The starting design was a helical minibinder of 91 residues, modelled against a protein-tyrosine-phosphatase from Bacillales.

Target sequence: MVSVLFVCLGNICRSPMAEAIFRAKVKAGNLEGVIEVDSAGTGDWHTGKKPHEGTLSILSENNIDSDGLKARQFTAEDREYDYIVAMDSSNEQHVMEMLEKEHHGKVFKLLSLIEESDLQDVPDPYYTGNFQEVYELVETGCGLLLNKIIKDNGLKEGNTYGKQ

Starting binder sequence: MSEELRRLAKGAFEILRERGNEEARRFADFMERHLDLFEQYPTPYGFPLRDFLRENGFEELAERVERIIKEDSEERRRRLAAAIRRARAAQ

In silico complex, binder last:
């Protein structure tokens, strides 16, 4: 099993959106038995809450299942995830501070996978209001992430279009 | 981080701990434990600071935080644009 954790500040906007989008891509590739995904926040003031309505709306508009998403705080036990994917530099730095150096190699920013981008951080739509922009960035990053995971682990994916 | 934002934030965290609701107090406690992160990344933490201040009745303080954060974000964007222009000109 390959495990993936998305991390942002509050776990109500960016990281639950990434979790849902990535899970949908894993399902489309017939990789549900091989890849598991979760999300968490570095802060704790939203613990137990559902995702922000903006996140739920954009996922619904794109026919992506959001059932069961619930905010929780990142803890040191999350070091057991194979890929720890931060939404921005502050998320990444916080995770690095919580984990021993031997685990730092599996921590990276989602948008670092986009080679030419000057934009390395996913904006926080809680404060910008622009959930569509975040959706587009996260959807792109999640596609690249899935390809990386497939390659890194020698996985076989099914044909993703015309097939479930 | 600007000296204005740093001074403002210290006072704001104290006010939220003393007079804020439970979530605002939890946020203030979090920020005390992670002042290094706030100092290095003031914008991501400045937005929740603004919102907690607003929600707890400190509108004027919230507007001051917002103005400073927006100015800082514009400054960062300008520096990035300049760096890109310099890199292209050096090719």

The binder rested on its second and third helices. Its R26, F27, F30 and F52 gathered around target W45, while E23 formed a salt bridge with target K49. Binder H34, L37, Y41, P44 and Y45 covered the target helix bearing S89, S90, Q93 and H94, and binder F47 and P48 met target Y127.

All structures and binding outcomes here were computed from models of the complex, not measured. Each variant added binder mutations to the running best, initially the starting design, and was compared with it.

## Variant 1: positions 30 and 48

F30Y/P48A made predicted binding much weaker. F30 had nestled among target T42, G43, W45 and H94, and P48 had touched target Y127, but the variant could not be placed reliably. Burying a new hydroxyl or losing proline's ring may each have been costly.

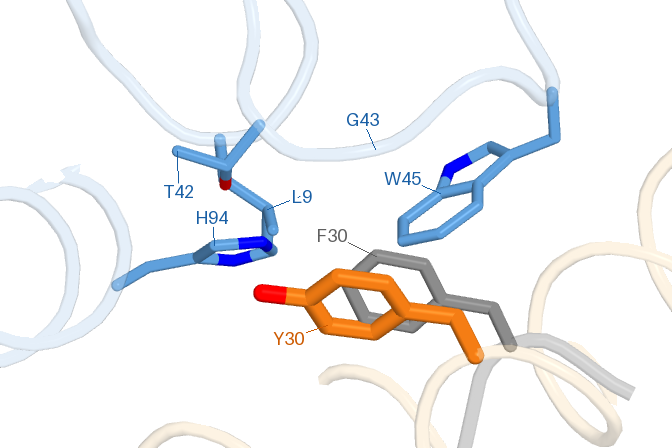
F30Y laid onto the earlier pose near target L9, T42, G43, W45 and H94, with the old side chain gray, the new one orange and target residues blue. Throughout, dashed lines are the polar contacts of just the one model drawn; the text follows the consensus of the predictions, so the two can differ.

## Variant 2: positions 34 and 41

With H34E/Y41H, predicted affinity was lower. The pose shifted, and H41 kept tyrosine's contacts with target S89 and S90 while hydrogen bonding to target Q93. E34 still touched target H94 but brought a negative charge near target E97, a plausible source of repulsion.

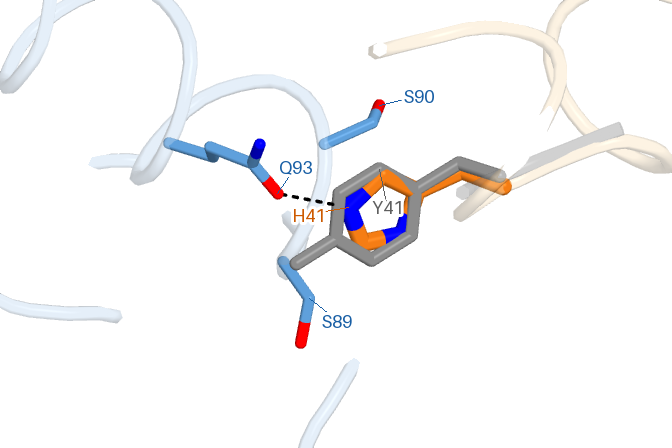
Y41H with target S89, S90 and Q93.

## Variant 3: positions 27 and 37

F27L/L37E was predicted to be very harmful, leaving no dependable pose. F27 had leaned on target W45, and L37 on target Q93, H94 and E97. The pair removed an aromatic partner for the tryptophan and probably put another acid beside target E97.

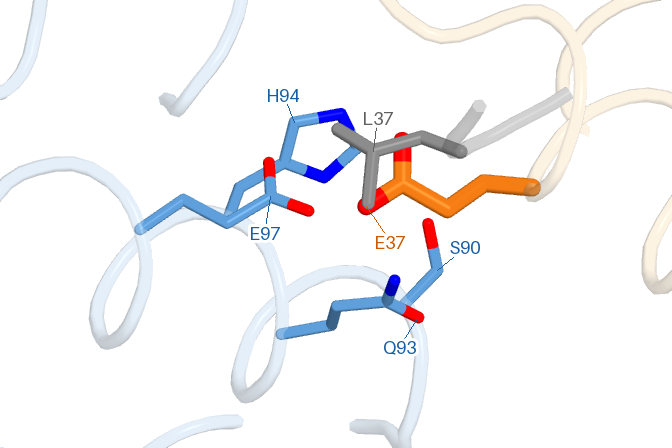
L37E with target S90, Q93, H94 and E97.

## Variant 4: positions 41 and 44

Y41H/P44E left predicted affinity about the same, and was not kept. In a shifted pose, H41 again hydrogen bonded to target Q93, while E44 gave up proline's contact with target S90 and lay near the like-charged target D121. Histidine thus seemed tolerable at 41, casting suspicion on H34E in variant 2.

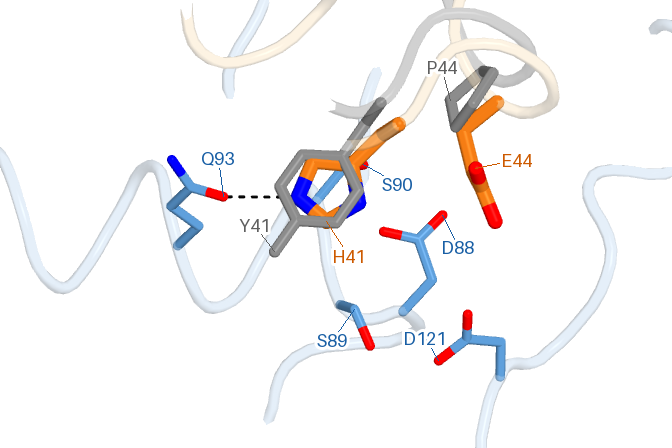
Y41H/P44E with target D88, S89, S90, Q93 and D121.

## Variant 5: positions 37 and 48

L37K/P48K underperformed badly in silico, and its placement was uncertain. Long, charged lysines replaced compact nonpolar residues that had fitted against target Q93, H94 and E97 and against target Y127. Any attraction to E97 was apparently insufficient to compensate.

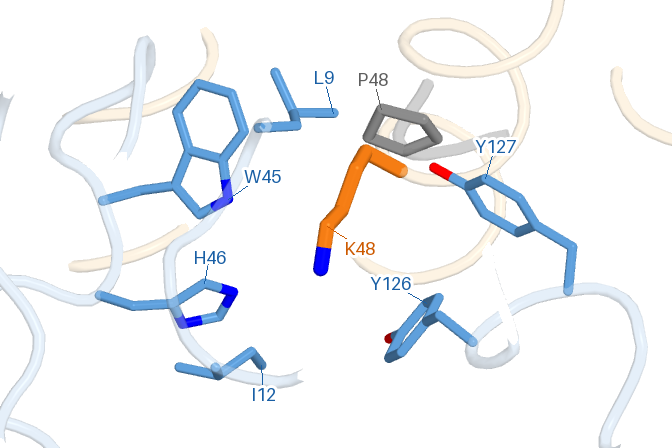
P48K with target L9, I12, W45, H46, Y126 and Y127.

## Variant 6: positions 45 and 48

Predicted affinity was far lower for Y45F/P48V. Without its hydroxyl, binder F45 kept target L9 but lost target S90, and V48 touched target W45 instead of Y127. The binder shifted, pulling P44 off target S90 too. New hydrogen bonds from binder Q40 and Y41 to target Q93 did not rescue it.

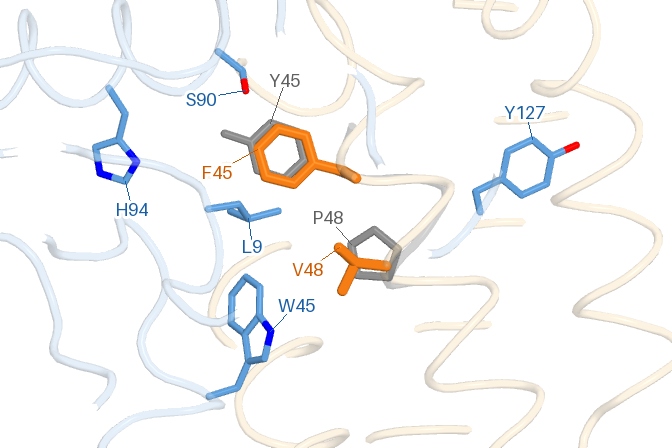
Y45F/P48V with target L9, W45, S90, H94 and Y127.

## Variant 7: positions 23 and 47

E23V/F47M gave much weaker predicted binding. M47 still lay against target Y127, but V23 could not form the salt bridge to target K49 and only grazed target W45. The pose moved, separating binder P44 from target S90. Losing the charge pair was one likely cost.

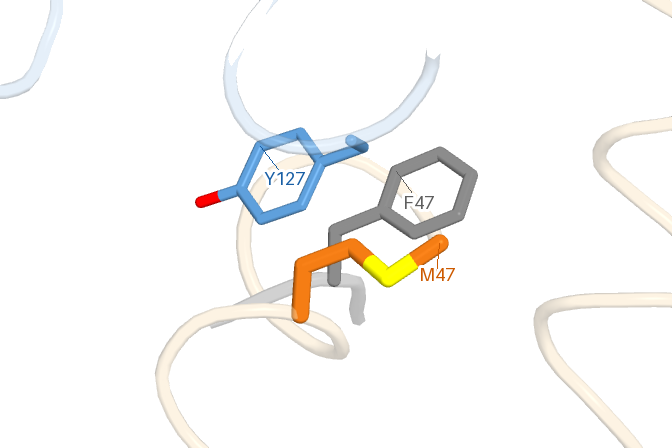
F47M with target Y127.

## Variant 8: positions 41 and 84

Y41W/I84S sharply lowered predicted affinity, and the model found no convincing arrangement. Tryptophan may have been too bulky for tyrosine's place against target S89, S90 and Q93. I84 had only brushed target D118, though serine could also have destabilized the binder's fourth helix.

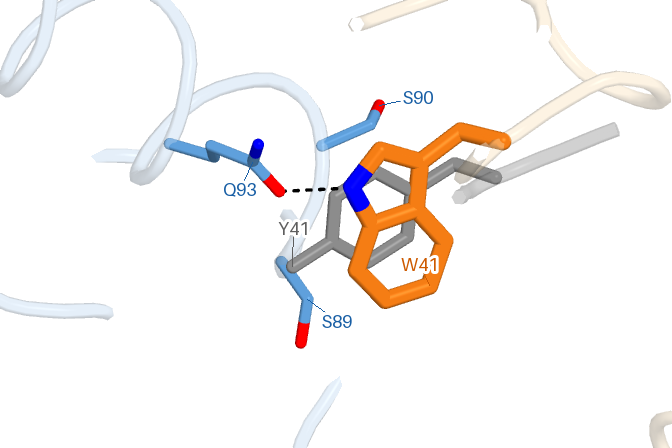
Y41W with target S89, S90 and Q93.

## Variant 9: positions 30 and 37

F30M/L37Q was predicted to be strongly harmful, with no trustworthy pose. Flexible methionine replaced the flat ring beside target W45, and polar glutamine replaced the leucine against target H94. Each substitution at 37 had now accompanied a steep drop, though always alongside another mutation.

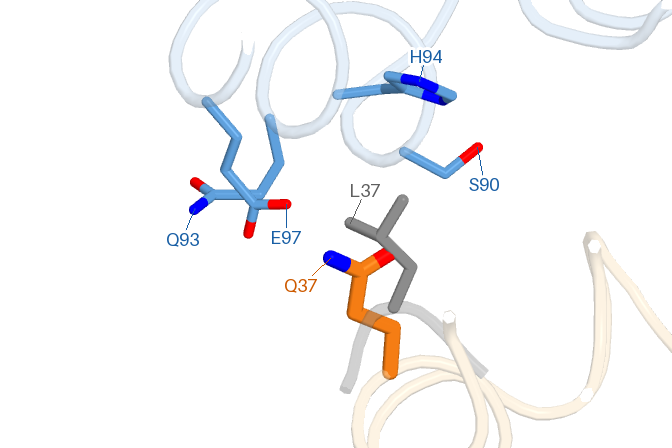
L37Q laid onto the earlier pose near target S90, Q93, H94 and E97.

## Variant 10: positions 50 and 58

R50M/F58L outperformed the starting design in silico and became the running best. R50 had only skimmed target Y127, and neither new residue made lasting target contact. The pose shifted, however: binder F30 reached target L9, while on the fourth helix R76 formed a salt bridge with target D121 and R79 settled against target L119. The benefit was probably indirect, perhaps through altered packing within the binder.

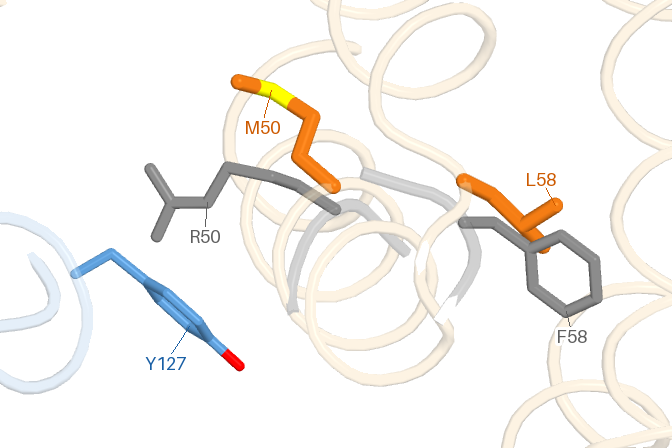
R50M/F58L with target Y127.

## Variant 11: positions 41 and 79

For Y41I/R79H, predicted binding was far weaker and the pose unresolved. Branched isoleucine may have fitted poorly where a flat ring had covered target S89, S90 and Q93. Histidine also lacked the long arginine chain that had lain along target L119.

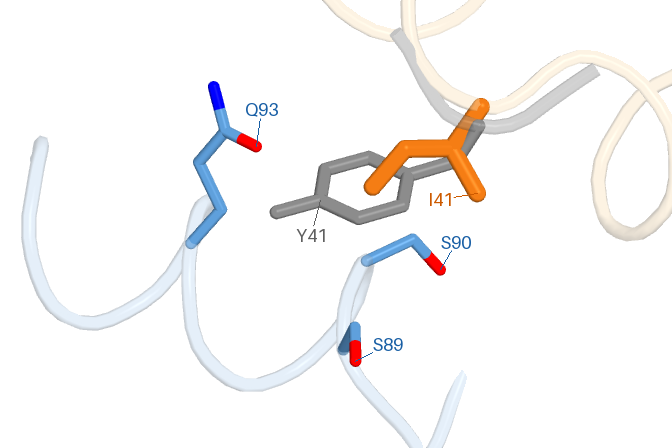
Y41I with target S89, S90 and Q93.

## Variant 12: positions 23 and 51

E23A/D51N was predicted to be harmful. A23 lost the salt bridge to target K49 and most contact with target W45, while N51 loosened aspartate's contact with target Y127. Farther away, binder R86 lost a hydrogen bond to the backbone of target E116, and binder R88 a salt bridge to target E136. As in variant 7, the acid at 23 appeared worth keeping.

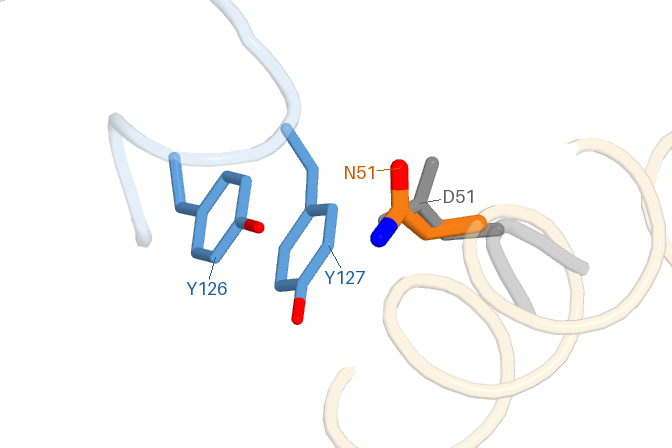
D51N with target Y126 and Y127.

## Variant 13: positions 40 and 41

Q40H/Y41M fell far below the running best in silico and could not be positioned with confidence. Q40 had made only glancing contact with target Q93, so the loss of Y41's ring from target S89, S90 and Q93 was the likelier cause.

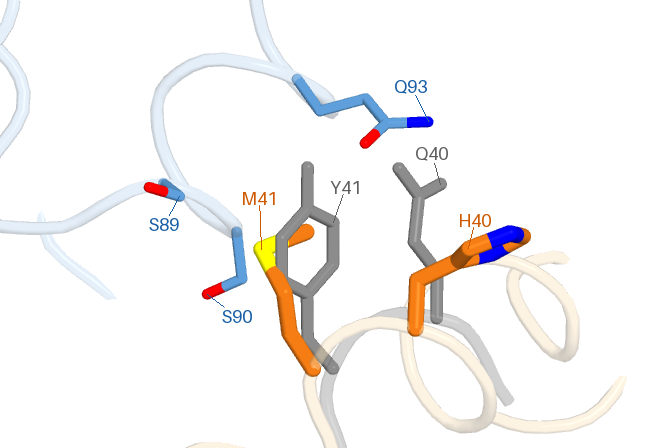
Q40H/Y41M with target S89, S90 and Q93.

## Variant 14: positions 26 and 83

Predicted affinity dropped steeply with R26N/A83Y. The shorter N26 scarcely reached target D44 and W45, where arginine had rested. Y83 lost alanine's contact with target L119, and binder I84 came off target L137, suggesting that the large ring did not fit there.

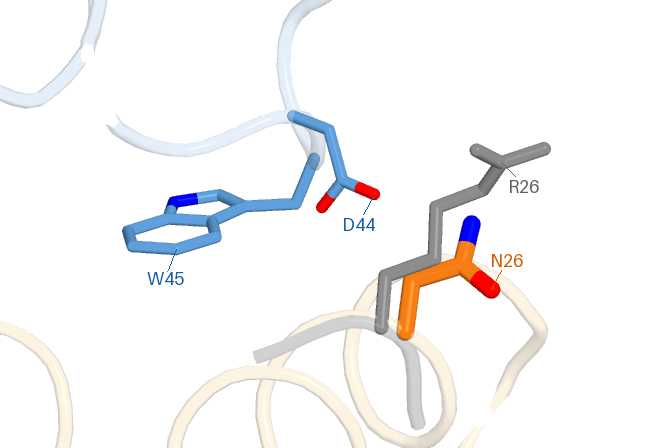
R26N with target D44 and W45.

## Variant 15: positions 47 and 87

F47E/A87V raised predicted affinity and was carried forward as the running best. E47 stayed against target Y127, so that contact did not require an aromatic ring. V87 lightly touched target E136, L137 and T140, where alanine had sat firmly on T140. These contacts did not explain the gain or reveal which mutation supplied it.

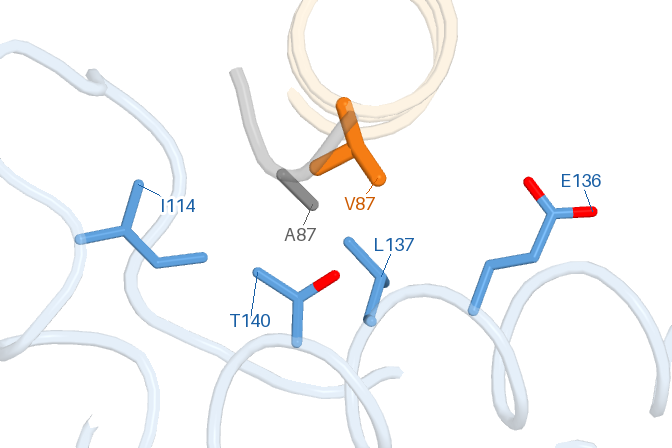
A87V with target I114, E136, L137 and T140.

## Variant 16: positions 47 and 79

E47I/R79Q weakened predicted binding. I47 spread onto target D124 and Y126 as well as Y127, and binder D51 traded its contact with target Y127 for a hydrogen bond to target Y126. Q79 largely withdrew from target L119, which may have outweighed the broader contact at 47.

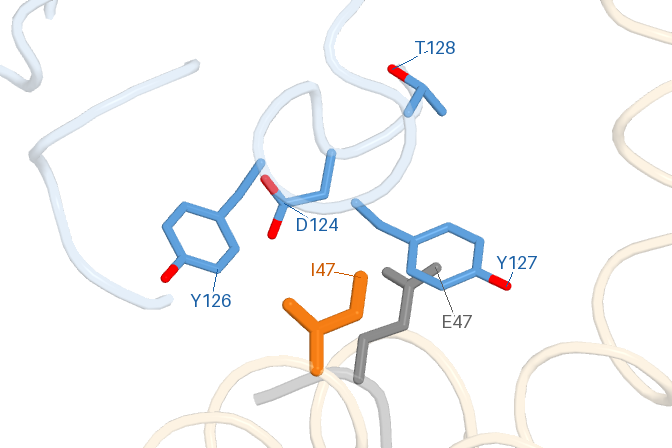
E47I with target D124, Y126, Y127 and T128.

## Variant 17: positions 55 and 86

E55A/R86H was predicted to be harmless but no improvement, and was not retained. A55 lost a faint contact with target Y126, and H86 lost arginine's hydrogen bond to the backbone of target E116. Both interactions seemed dispensable, perhaps because they lay at the interface's edge.

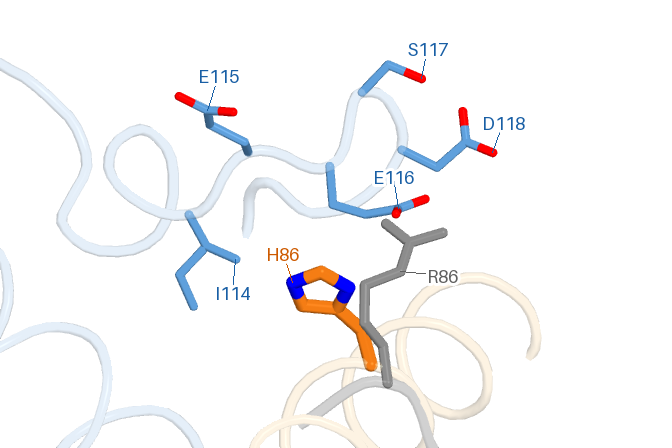
R86H with target I114, E115, E116, S117 and D118.

## Variant 18: positions 30 and 76

With F30Y/R76E, predicted affinity was much lower and no reliable pose emerged. Tyrosine again added a hydroxyl to the ring enclosed by target L9, T42, G43, W45 and H94. R76E reversed the charge that had paired with target D121. Either could have disrupted the complex.

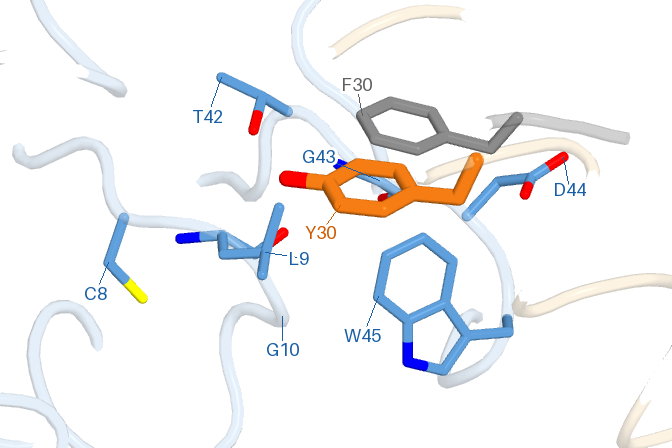
F30Y laid onto the earlier pose near target L9, T42, G43, D44 and W45.

## What the predictions favor

The best design overall was variant 15, carrying F47E/R50M/F58L/A87V. Its predicted binding was far stronger than the starting design's, with a confidently modelled interface.

Final binder sequence: MSEELRRLAKGAFEILRERGNEEARRFADFMERHLDLFEQYPTPYGEPLMDFLRENGLEELAERVERIIKEDSEERRRRLAAAIRRVRAAQ

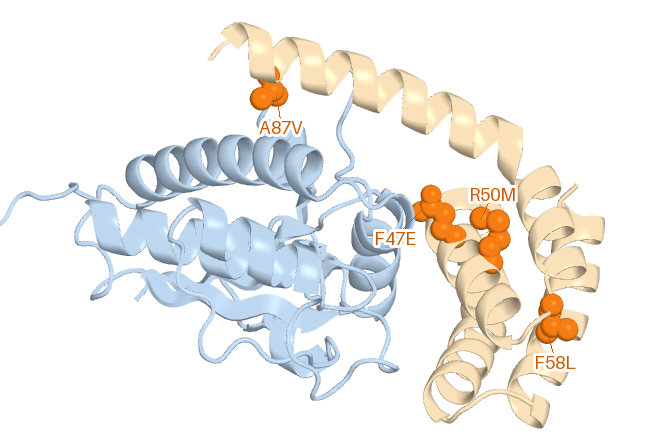
The final complex, with the target pale blue, the binder pale orange and side chains that differ from the start as orange spheres.

Because mutations came in pairs, preferences at single positions remain inferences. The predictions favor surrounding target W45 with phenylalanines at binder positions 27, 30 and 52 and a long arginine at 26, with an acid at 23 for target K49. Along the target helix from S89 to H94, they favor binder H34, a nonpolar L37, Y45 and a modest flat ring at 41, either tyrosine or histidine. Target Y127 appears well served by binder P48 and D51, with glutamate acceptable at 47.

The binder's fourth helix extends the modelled interface, with R76 and R88 pairing with target D121 and E136. Binder R79, L80 and a small A83 cover target L119, and binder I84 meets target L137. Away from direct contact, M50 and L58 are favored together.

The predictions argue against replacing binder F30 or P48, putting polar or charged residues at 37, adding acids near target E97, using tryptophan or aliphatic residues at 41, crowding position 83, or removing the charges that pair with target K49 and D121.